# Mutating an antibody against a strand edge and its neighbours

An exposed β-strand poses a particular chemical problem: its backbone offers hydrogen bonds only to a well-aligned partner, while its side chains mix charged and hydrophobic groups. Here such a strand, flanked by loops and a helix, belonged to an NAD-dependent epimerase/dehydratase family protein from Oscillatoriales. All structures and effects described here were computed, not measured.

Target sequence: MKAFVTGANGFTGSNLVKAIQQQGYLVKGLVRKSSNLSRLANCDLELVYADLTNRQVLQEGMADVDTVDLLQK

Starting antibody Fv: VH: QVQLKQSGAELMKPGASVKISCKATGYTFTGYYMEWVKQRPGHGLEWIGEIFPGDGDTNYNEKFKGKATLTADTSSNTAYMQLSSLTSEDSAVYYCARNLQLLTGGLIYSLLEFWGQGTSVTVSS VL: DIQLTQSPASLSASVGETVTITCRASGNIGIGLAWYQQKQGKSPQLLVYNANKLEDGVPSRFSGSGSGTQYSLKINSLQPEDFGNYYCQHTEGLPLTFGGGTKLELK

Backbone model:
């Protein structure tokens, strides 16, 4: 099972990543290339780079996942 | 489906330059690093460098600085590698590969999950 | 930079045999090791990542193990399609580095 989490490096996103991977999901995390990843230090995930307005990255990131969680803030 | 299609084989003279293309389809070109790898006959694999097409940022293996130049054209979803001042040592198969970056335990691990078919460059004497 | 030493450089085996290929790192790389298979005339294909995790679609007869500086790829019950070249890769940070390769040939 795969999940796609936008804003994965933020406070809400990183806690969501931790919760989802504890349920046994593989996680794709959307971050910017310049993002601080310190909140993800204890997480396991695939990194996808872009900002939230890039529709192509969002489409590709969602192509092989079972659950989508979009954080638009 | 992720696909990387490279340009065809090149027969080159010493001292010339060659530009190899790698056209990406099936994913967002600007969201992943593209890696370039050299393989000489009977030798292993050597990492040349990488480019992030989203901003044009590059990192090179020190051995290839001054030899290889990596660029990307986001309008055609194509990465390029130019090799300059060709010698017989540049005769090899060159691959592009998309970097899958995994974050595990606070560290980033680079995996080459998708590869182009390779481009043979032969430098004649 | 991390250097990887593979052994053996070549190996002859029969279909149905079990073989082990090794990769030694010049320093501690933890889980930062991947294995690739390259069949004659084709591109490398990822088999194992993070030392012991199989890539999707890779048969379960392949297994990776090791930690620190010593790593192995084991292939149980070799099949005809398993012959070719195998490479290890250091995956953490830059530069990316590869082992010298192991050629697995039909006896």
């Amino acid at each position: 099972m795969k999940a796609f989490v936008t804003g994965a490096n933020g406070f809400t996103g990183s806690n969501l990543v931790k919760a989802i991977q504890q349920q046994g999901y593989l996680v794709k995390g959307l971050v910017r290339k310049s993002s601080n990843l310190s909140r993800l230090a204890n997480c396991d995930l695939e990194l996808v780079y872009a900002d939230l307005t890039n529709r192509q990255v969002l489409q590709e990131g969602m192509a092989d996942v079972d659950t989508v969680d979009l954080l638009q803030k | 489906q992720v696909q990387l299609k490279q340009s065809g084989a090149e027969l080159m003279k010493p001292g010339a330059s060659v530009k190899i293309s790698c056209k990406a389809t099936g994913y967002t070109f600007t969201g992943y690093y593209m890696e370039w790898v050299k393989q000489r006959p009977g030798h292993g694999l050597e990492w040349i460098g990488e480019i992030f097409p989203g901003d044009g940022d590059t990192n090179y293996n020190e051995k290839f600085k001054g030899k290889a130049t990596l660029t990307a054209d986001t309008s055609s979803n194509t990465a390029y590698m130019q090799l300059s001042s060709l010698t017989s040592e540049d005769s090899a198969v060159y691959y592009c590969a998309r970097n899958l970056q995994l974050l595990t335990g606070g560290l980033i691990y680079s995996l080459l999950e998708f590869w182009g078919q390779g481009t043979s460059v032969t430098v004649s004497s | 930079d991390i250097q990887l030493t593979q052994s053996p450089a070549s190996l002859s085996a029969s279909v149905g045999e079990t073989v082990t290929i090794t990769c030694r790192a010049s320093g501690n790389i933890g889980i930062g090791l991947a294995w690739y298979q390259q069949k004659q005339g084709k591109s490398p294909q990822l088999l194992v990542y993070n030392a012991n995790k199989l890539e999707d679609g890779v048969p379960s007869r392949f297994s990776g193990s090791g930690s620190g500086t010593q790593y192995s790829l084991k292939i149980n019950s070799l099949q005809p399609e398993d012959f070719g070249n195998y490479y290890c890769q250091h995956t953490e940070g830059l530069p990316l580095t590869f082992g010298g390769g192991t050629k697995l040939e039909l006896k």

Numbering is sequential along each chain. H: and L: mark the antibody's heavy and light chains, and unprefixed residues belong to the target.

In the starting model, CDR-H3 ran along the L45–A50 strand, CDR-H2 met the loop residue K33, and CDR-H1 touched the helix at Q56 and V57. This design was the first lead, and each mutant was built on the current lead and compared with it.

## 1. H:D55W + H:G105W

The H:D55W + H:G105W change was predicted to hurt binding severely. H:D55 in CDR-H2 had formed a salt bridge with K33, while H:G105 in CDR-H3 had only grazed A41, C43 and D44. The mutant could not be placed reliably. Lost charge pairing or crowding at the former glycine could each have been responsible.

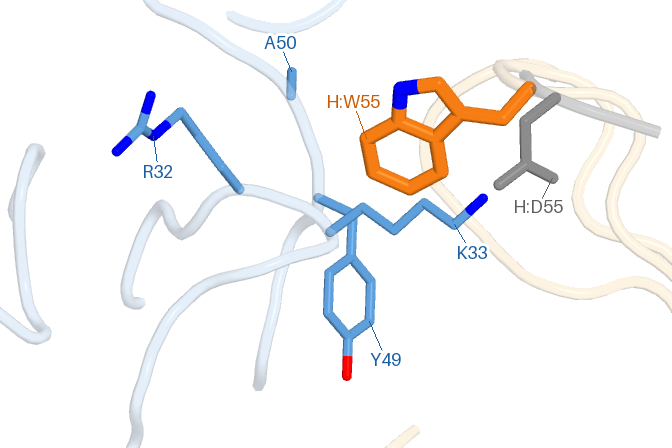
H:D55W near target R32, K33, Y49 and A50, with the old side chain gray, the new one orange and target residues blue. Throughout, dashed lines are the polar contacts of just the one model drawn; the description keeps to bonds found in a majority of the models.

## 2. H:L103V

With H:L103V, the binder was predicted to grip the target far worse. The CDR-H3 leucine had nestled against L40, L45 and L47 and shared a backbone hydrogen bond with L45. No dependable model of the mutant complex emerged. Shorter and β-branched, valine probably could not reach far enough into this hydrophobic patch.

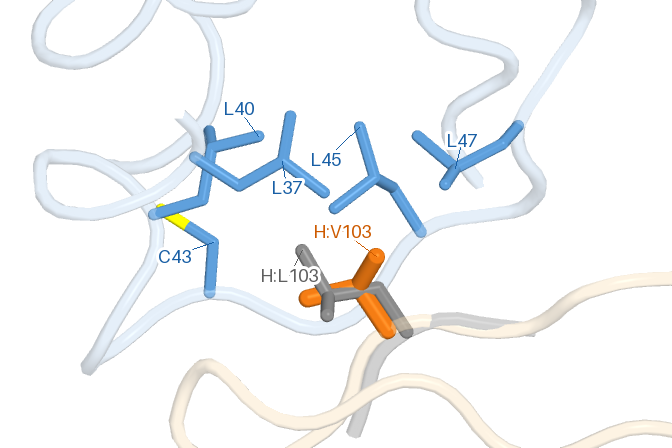
H:L103V among target L37, L40, C43, L45 and L47.

## 3. H:Y32K

The predicted affinity of H:Y32K came out even with the current lead. The CDR-H1 tyrosine had brushed E46 and V48, whereas lysine formed a salt bridge with E46. Surface ion pairs often barely repay the cost of shedding water, which may have applied here.

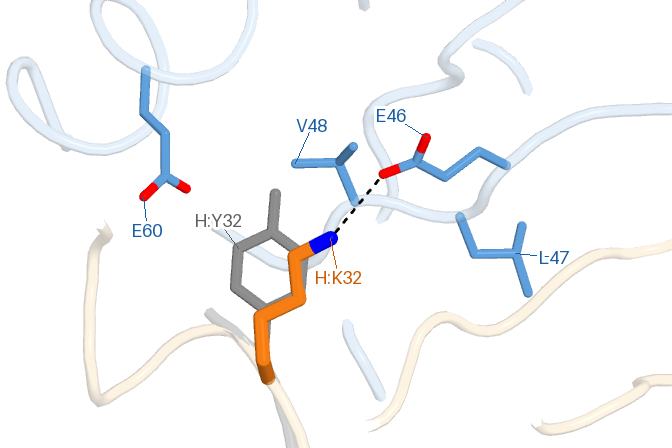
H:Y32K near target E46, L47, V48 and E60.

## 4. H:F52W + H:D57Y

In predicted binding, H:F52W + H:D57Y underperformed the current lead. In CDR-H2, H:F52 had rested on K33 and Y49, and H:D57 had supplied another salt bridge to K33. The mutant's placement was too uncertain to interpret, leaving added bulk and lost charge as possible causes.

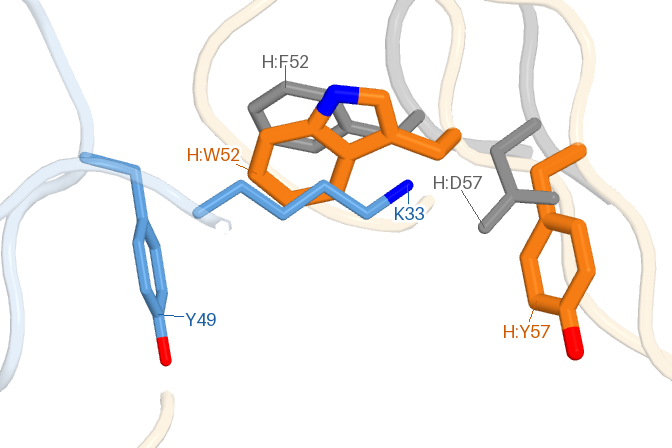
H:F52W + H:D57Y beside target K33 and Y49.

## 5. H:L100R

The H:L100R change was predicted to help binding. Leucine at this CDR-H3 position had lain against E46 without answering its charge. Arginine kept that contact and added a salt bridge, and H:Y33 came to rest on K33. A long, positive side chain plausibly suited the glutamate better. This mutant became the current lead.

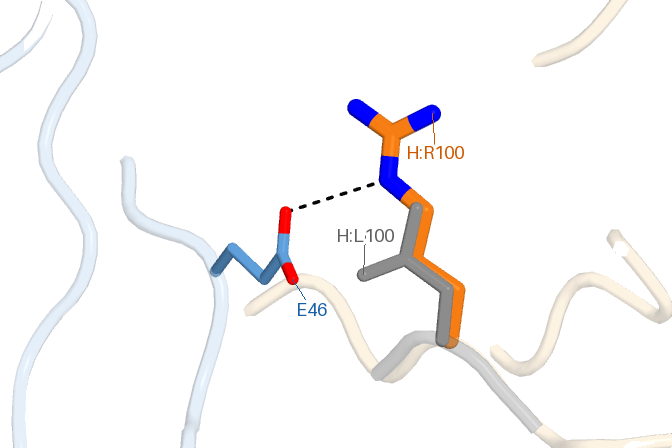
H:L100R beside target E46.

## 6. H:T28A

With H:T28A, the modelled grip was about the same. In the current lead, this CDR-H1 threonine touched V57 and hydrogen-bonded to E60 through both side chain and backbone. Alanine kept the backbone bond and touched Q56 and V57, while H:Y27 and H:T30 gained hydrogen bonds to Q56 and N54, respectively. The H:R100–E46 salt bridge vanished, so it seemed an incomplete explanation for arginine's benefit.

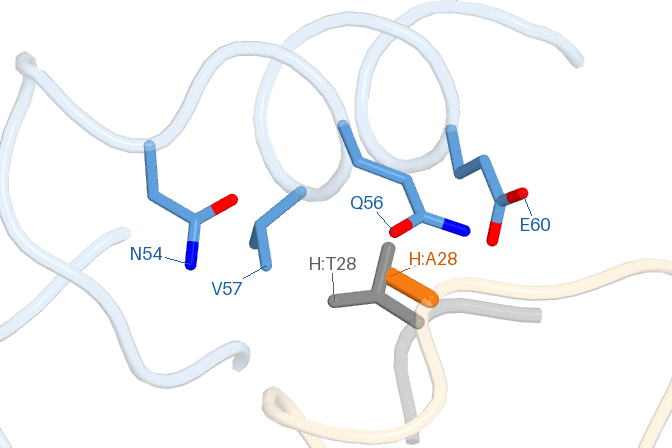
H:T28A near target N54, Q56, V57 and E60.

## 7. H:D57E

The computed affinity of H:D57E came out level with the current lead. Like aspartate, glutamate lay against K33 and formed a salt bridge with it. The flexible lysine could apparently accommodate an acid one methylene longer.

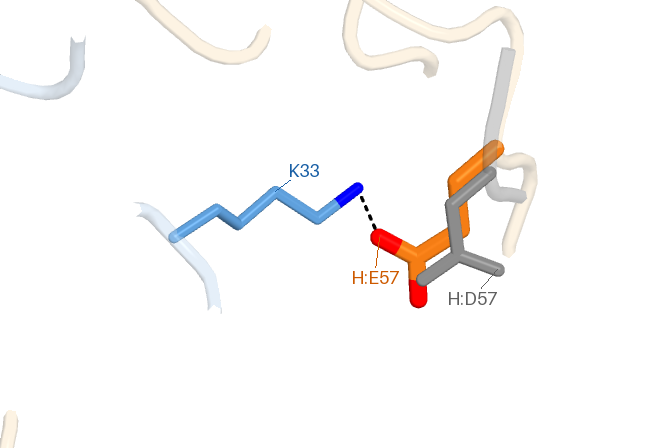
H:D57E beside target K33.

## 8. H:Y33F

The predicted binding of H:Y33F paralleled that of the current lead. The CDR-H1 tyrosine had leaned on K33, and phenylalanine touched both K33 and Y49. The hydroxyl therefore appeared dispensable.

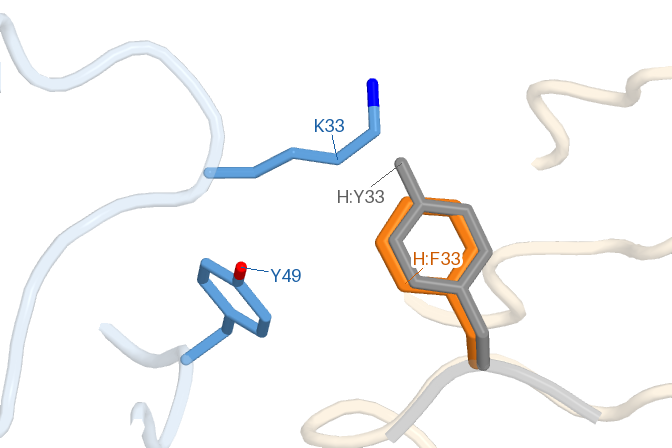
H:Y33F beside target K33 and Y49.

## 9. H:Y27R + H:L103W

The H:Y27R + H:L103W change was predicted to strengthen binding. In CDR-H1, H:Y27 had skimmed Q56 and E60, whereas arginine settled against E60. Tryptophan retained leucine's contacts with L40, L45 and L47, including the backbone bond to L45. It also reached L37 and hydrogen-bonded to the L40 backbone, which a leucine side chain cannot do.

Elsewhere, H:T30 bonded to N54, H:G31 paired with the Y49 backbone and H:T104 met D44, although H:R100 lost its salt bridge. Fuller coverage of the leucine patch was a plausible cause, but this mutant could not separate the two mutations. Both were carried forward in the new lead.

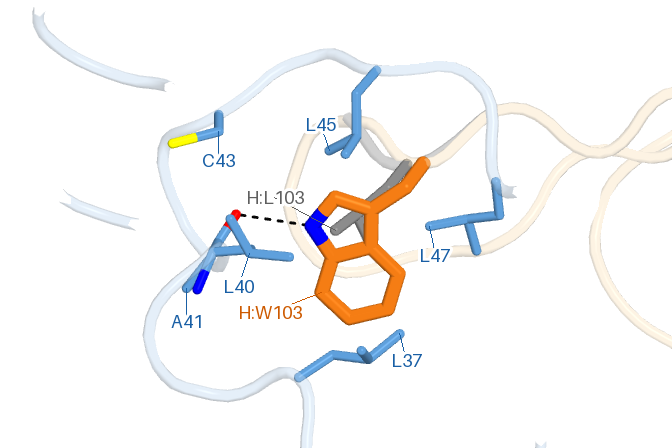
H:L103W among target L37, L40, A41, C43, L45 and L47.

## 10. H:R27D

With H:R27D, the binder was expected to hold the target about as well as before. Arginine had rested on E60, while aspartate hardly reached E60 or G61. Tolerance of this charge reversal suggested that H:W103 had supplied most of the preceding gain, though it was never tested alone.

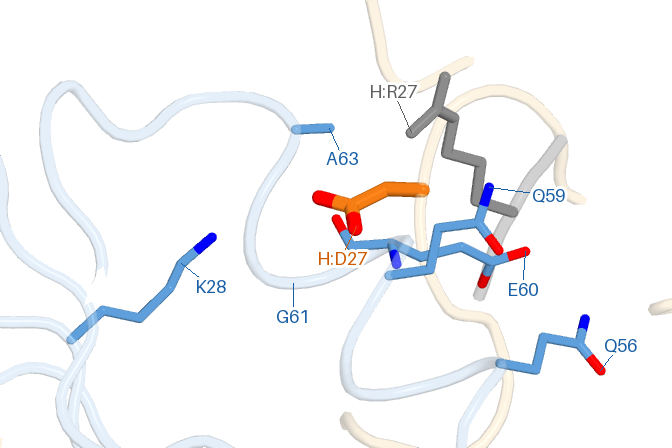
H:R27D near target K28, Q56, Q59, E60, G61 and A63.

## 11. H:F52Y + H:G106S

The predicted affinity of H:F52Y + H:G106S matched the current lead. Tyrosine kept phenylalanine's contacts with K33 and Y49 and added a hydrogen bond to the Y49 backbone. In CDR-H3, serine lost glycine's backbone bond to A41. H:Y32 and H:N77 gained bonds to E46 and Q56, respectively, while H:T30 released N54. Gains and losses may have cancelled.

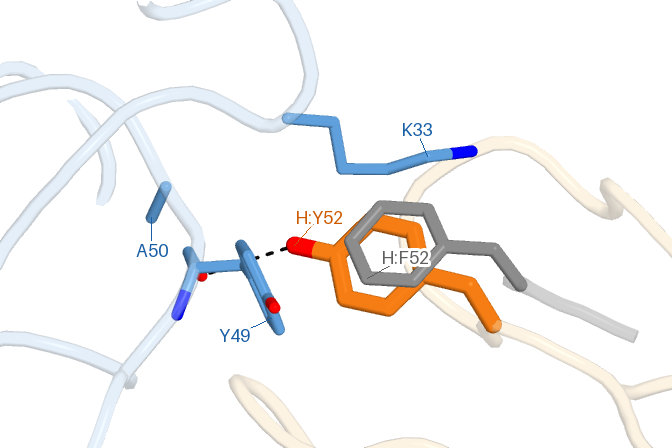
H:F52Y near target K33, Y49 and A50.

## 12. H:T30W + H:D55F

In computed binding, H:T30W + H:D55F fell short of the current lead. Position H:30 in CDR-H1 traded a hydrogen bond to N54 for contact with V57. Phenylalanine at H:55 gave up the packing and salt bridge with K33 and lay against D51, a poor partner for a nonpolar ring. H:Y32 gained a bond to E46. As in mutants 1 and 4, losing an acid beside K33 accompanied a setback, but a second mutation again obscured the cause.

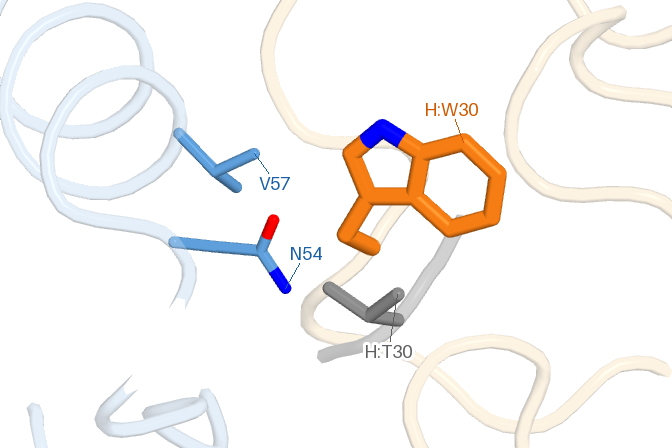
H:T30W near target N54 and V57.

## 13. H:F29W

The H:F29W change was predicted to be neutral for binding. Neither ring made a lasting target contact from this CDR-H1 position, so the extra bulk presumably had nothing to engage. The H:T30–N54 hydrogen bond disappeared without evident cost.

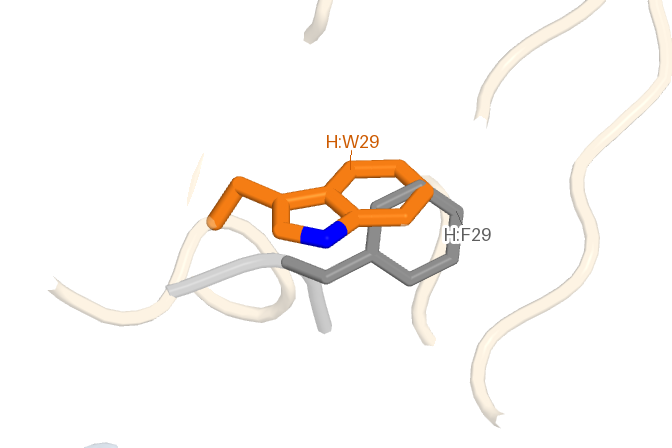
H:F29W, with no target residue close enough to be drawn.

## 14. H:G31I

With H:G31I, the binder was predicted to grip the target better. This CDR-H1 glycine had offered only a backbone hydrogen bond to Y49. Isoleucine preserved it, packed against V48 and Y49 on the strand and V57 and E60 on the helix, and added a backbone bond to E60. H:T30 left N54 to pack against and hydrogen-bond with E60. The hydrophobic side chain probably filled a gap between strand and helix. This mutant became the current lead.

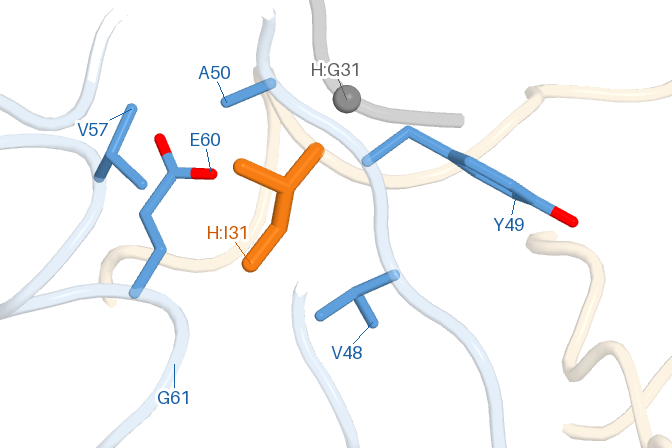
H:G31I among target V48, Y49, A50, V57, E60 and G61.

## 15. H:D57E

The modelled affinity of H:D57E came out even with the new lead, as it had with the earlier one. Glutamate preserved the K33 salt bridge, and H:D55 gained packing against that lysine. Again, the acid's length seemed unimportant.

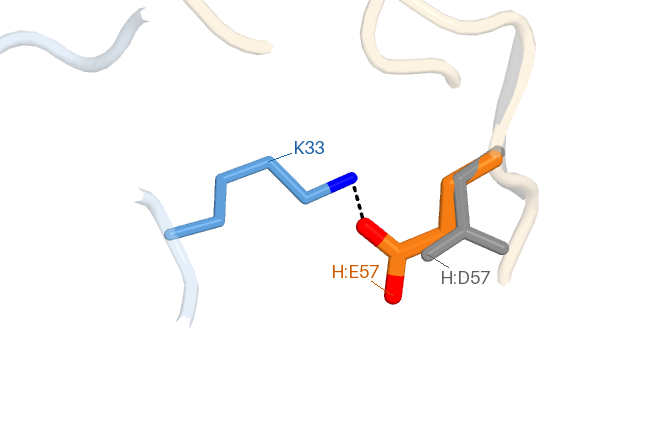
H:D57E next to target K33.

## 16. H:Q101K

The predicted binding of H:Q101K kept pace with the current lead. Lysine retained this CDR-H3 residue's backbone pairing with L47 and its packing on Y49, but lost glutamine's hydrogen bond to Y49. That bond apparently contributed little.

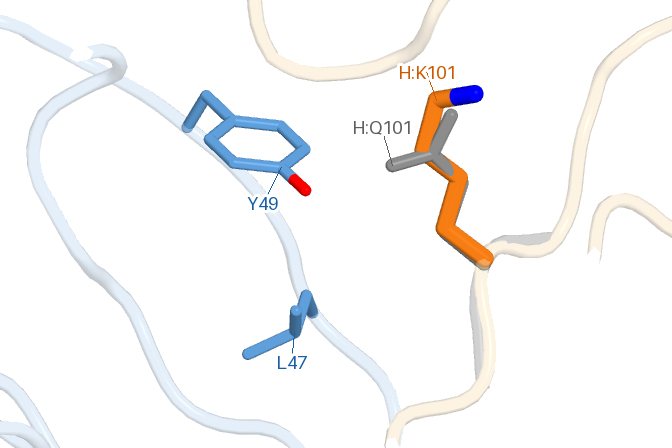
H:Q101K beside target L47 and Y49.

## What the target wanted from a binder

The best design was mutant 14, carrying H:Y27R + H:G31I + H:L100R + H:L103W. It was predicted to bind far better than the starting antibody, with moderate confidence in its modelled interface.

Final antibody Fv: VH: QVQLKQSGAELMKPGASVKISCKATGRTFTIYYMEWVKQRPGHGLEWIGEIFPGDGDTNYNEKFKGKATLTADTSSNTAYMQLSSLTSEDSAVYYCARNRQLWTGGLIYSLLEFWGQGTSVTVSS VL: DIQLTQSPASLSASVGETVTITCRASGNIGIGLAWYQQKQGKSPQLLVYNANKLEDGVPSRFSGSGSGTQYSLKINSLQPEDFGNYYCQHTEGLPLTFGGGTKLELK

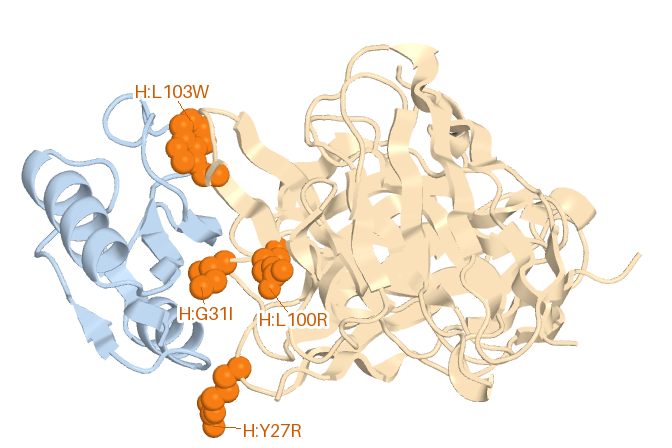
The final complex, with the target pale blue, the binder pale orange and side chains that differ from the start as orange spheres.

The heavy chain carried the interface, with H:103, H:101 and H:31 pairing with the strand backbone at L45, L47 and Y49, respectively. The predictions favored hydrophobic side chains on either side of this pairing: a large one at H:103 against L37, L40, L45 and L47, and isoleucine at H:31 between V48 and V57.

Among charged contacts, they favored arginine at H:100 beside E46, although its salt bridge was absent from the final model. They also supported keeping acids at H:55 and H:57 near K33, with either aspartate or glutamate at H:57. An aromatic ring at H:52 covered K33 and Y49, while the substitutions tried at H:28, H:29, H:32, H:33 and H:101, and the charge reversal at H:27, changed little.

The predictions argued against shrinking H:103 to valine and, less directly, against replacing the acids beside K33 with aromatic rings. An extra surface salt bridge or hydrogen bond did not reliably improve predicted binding.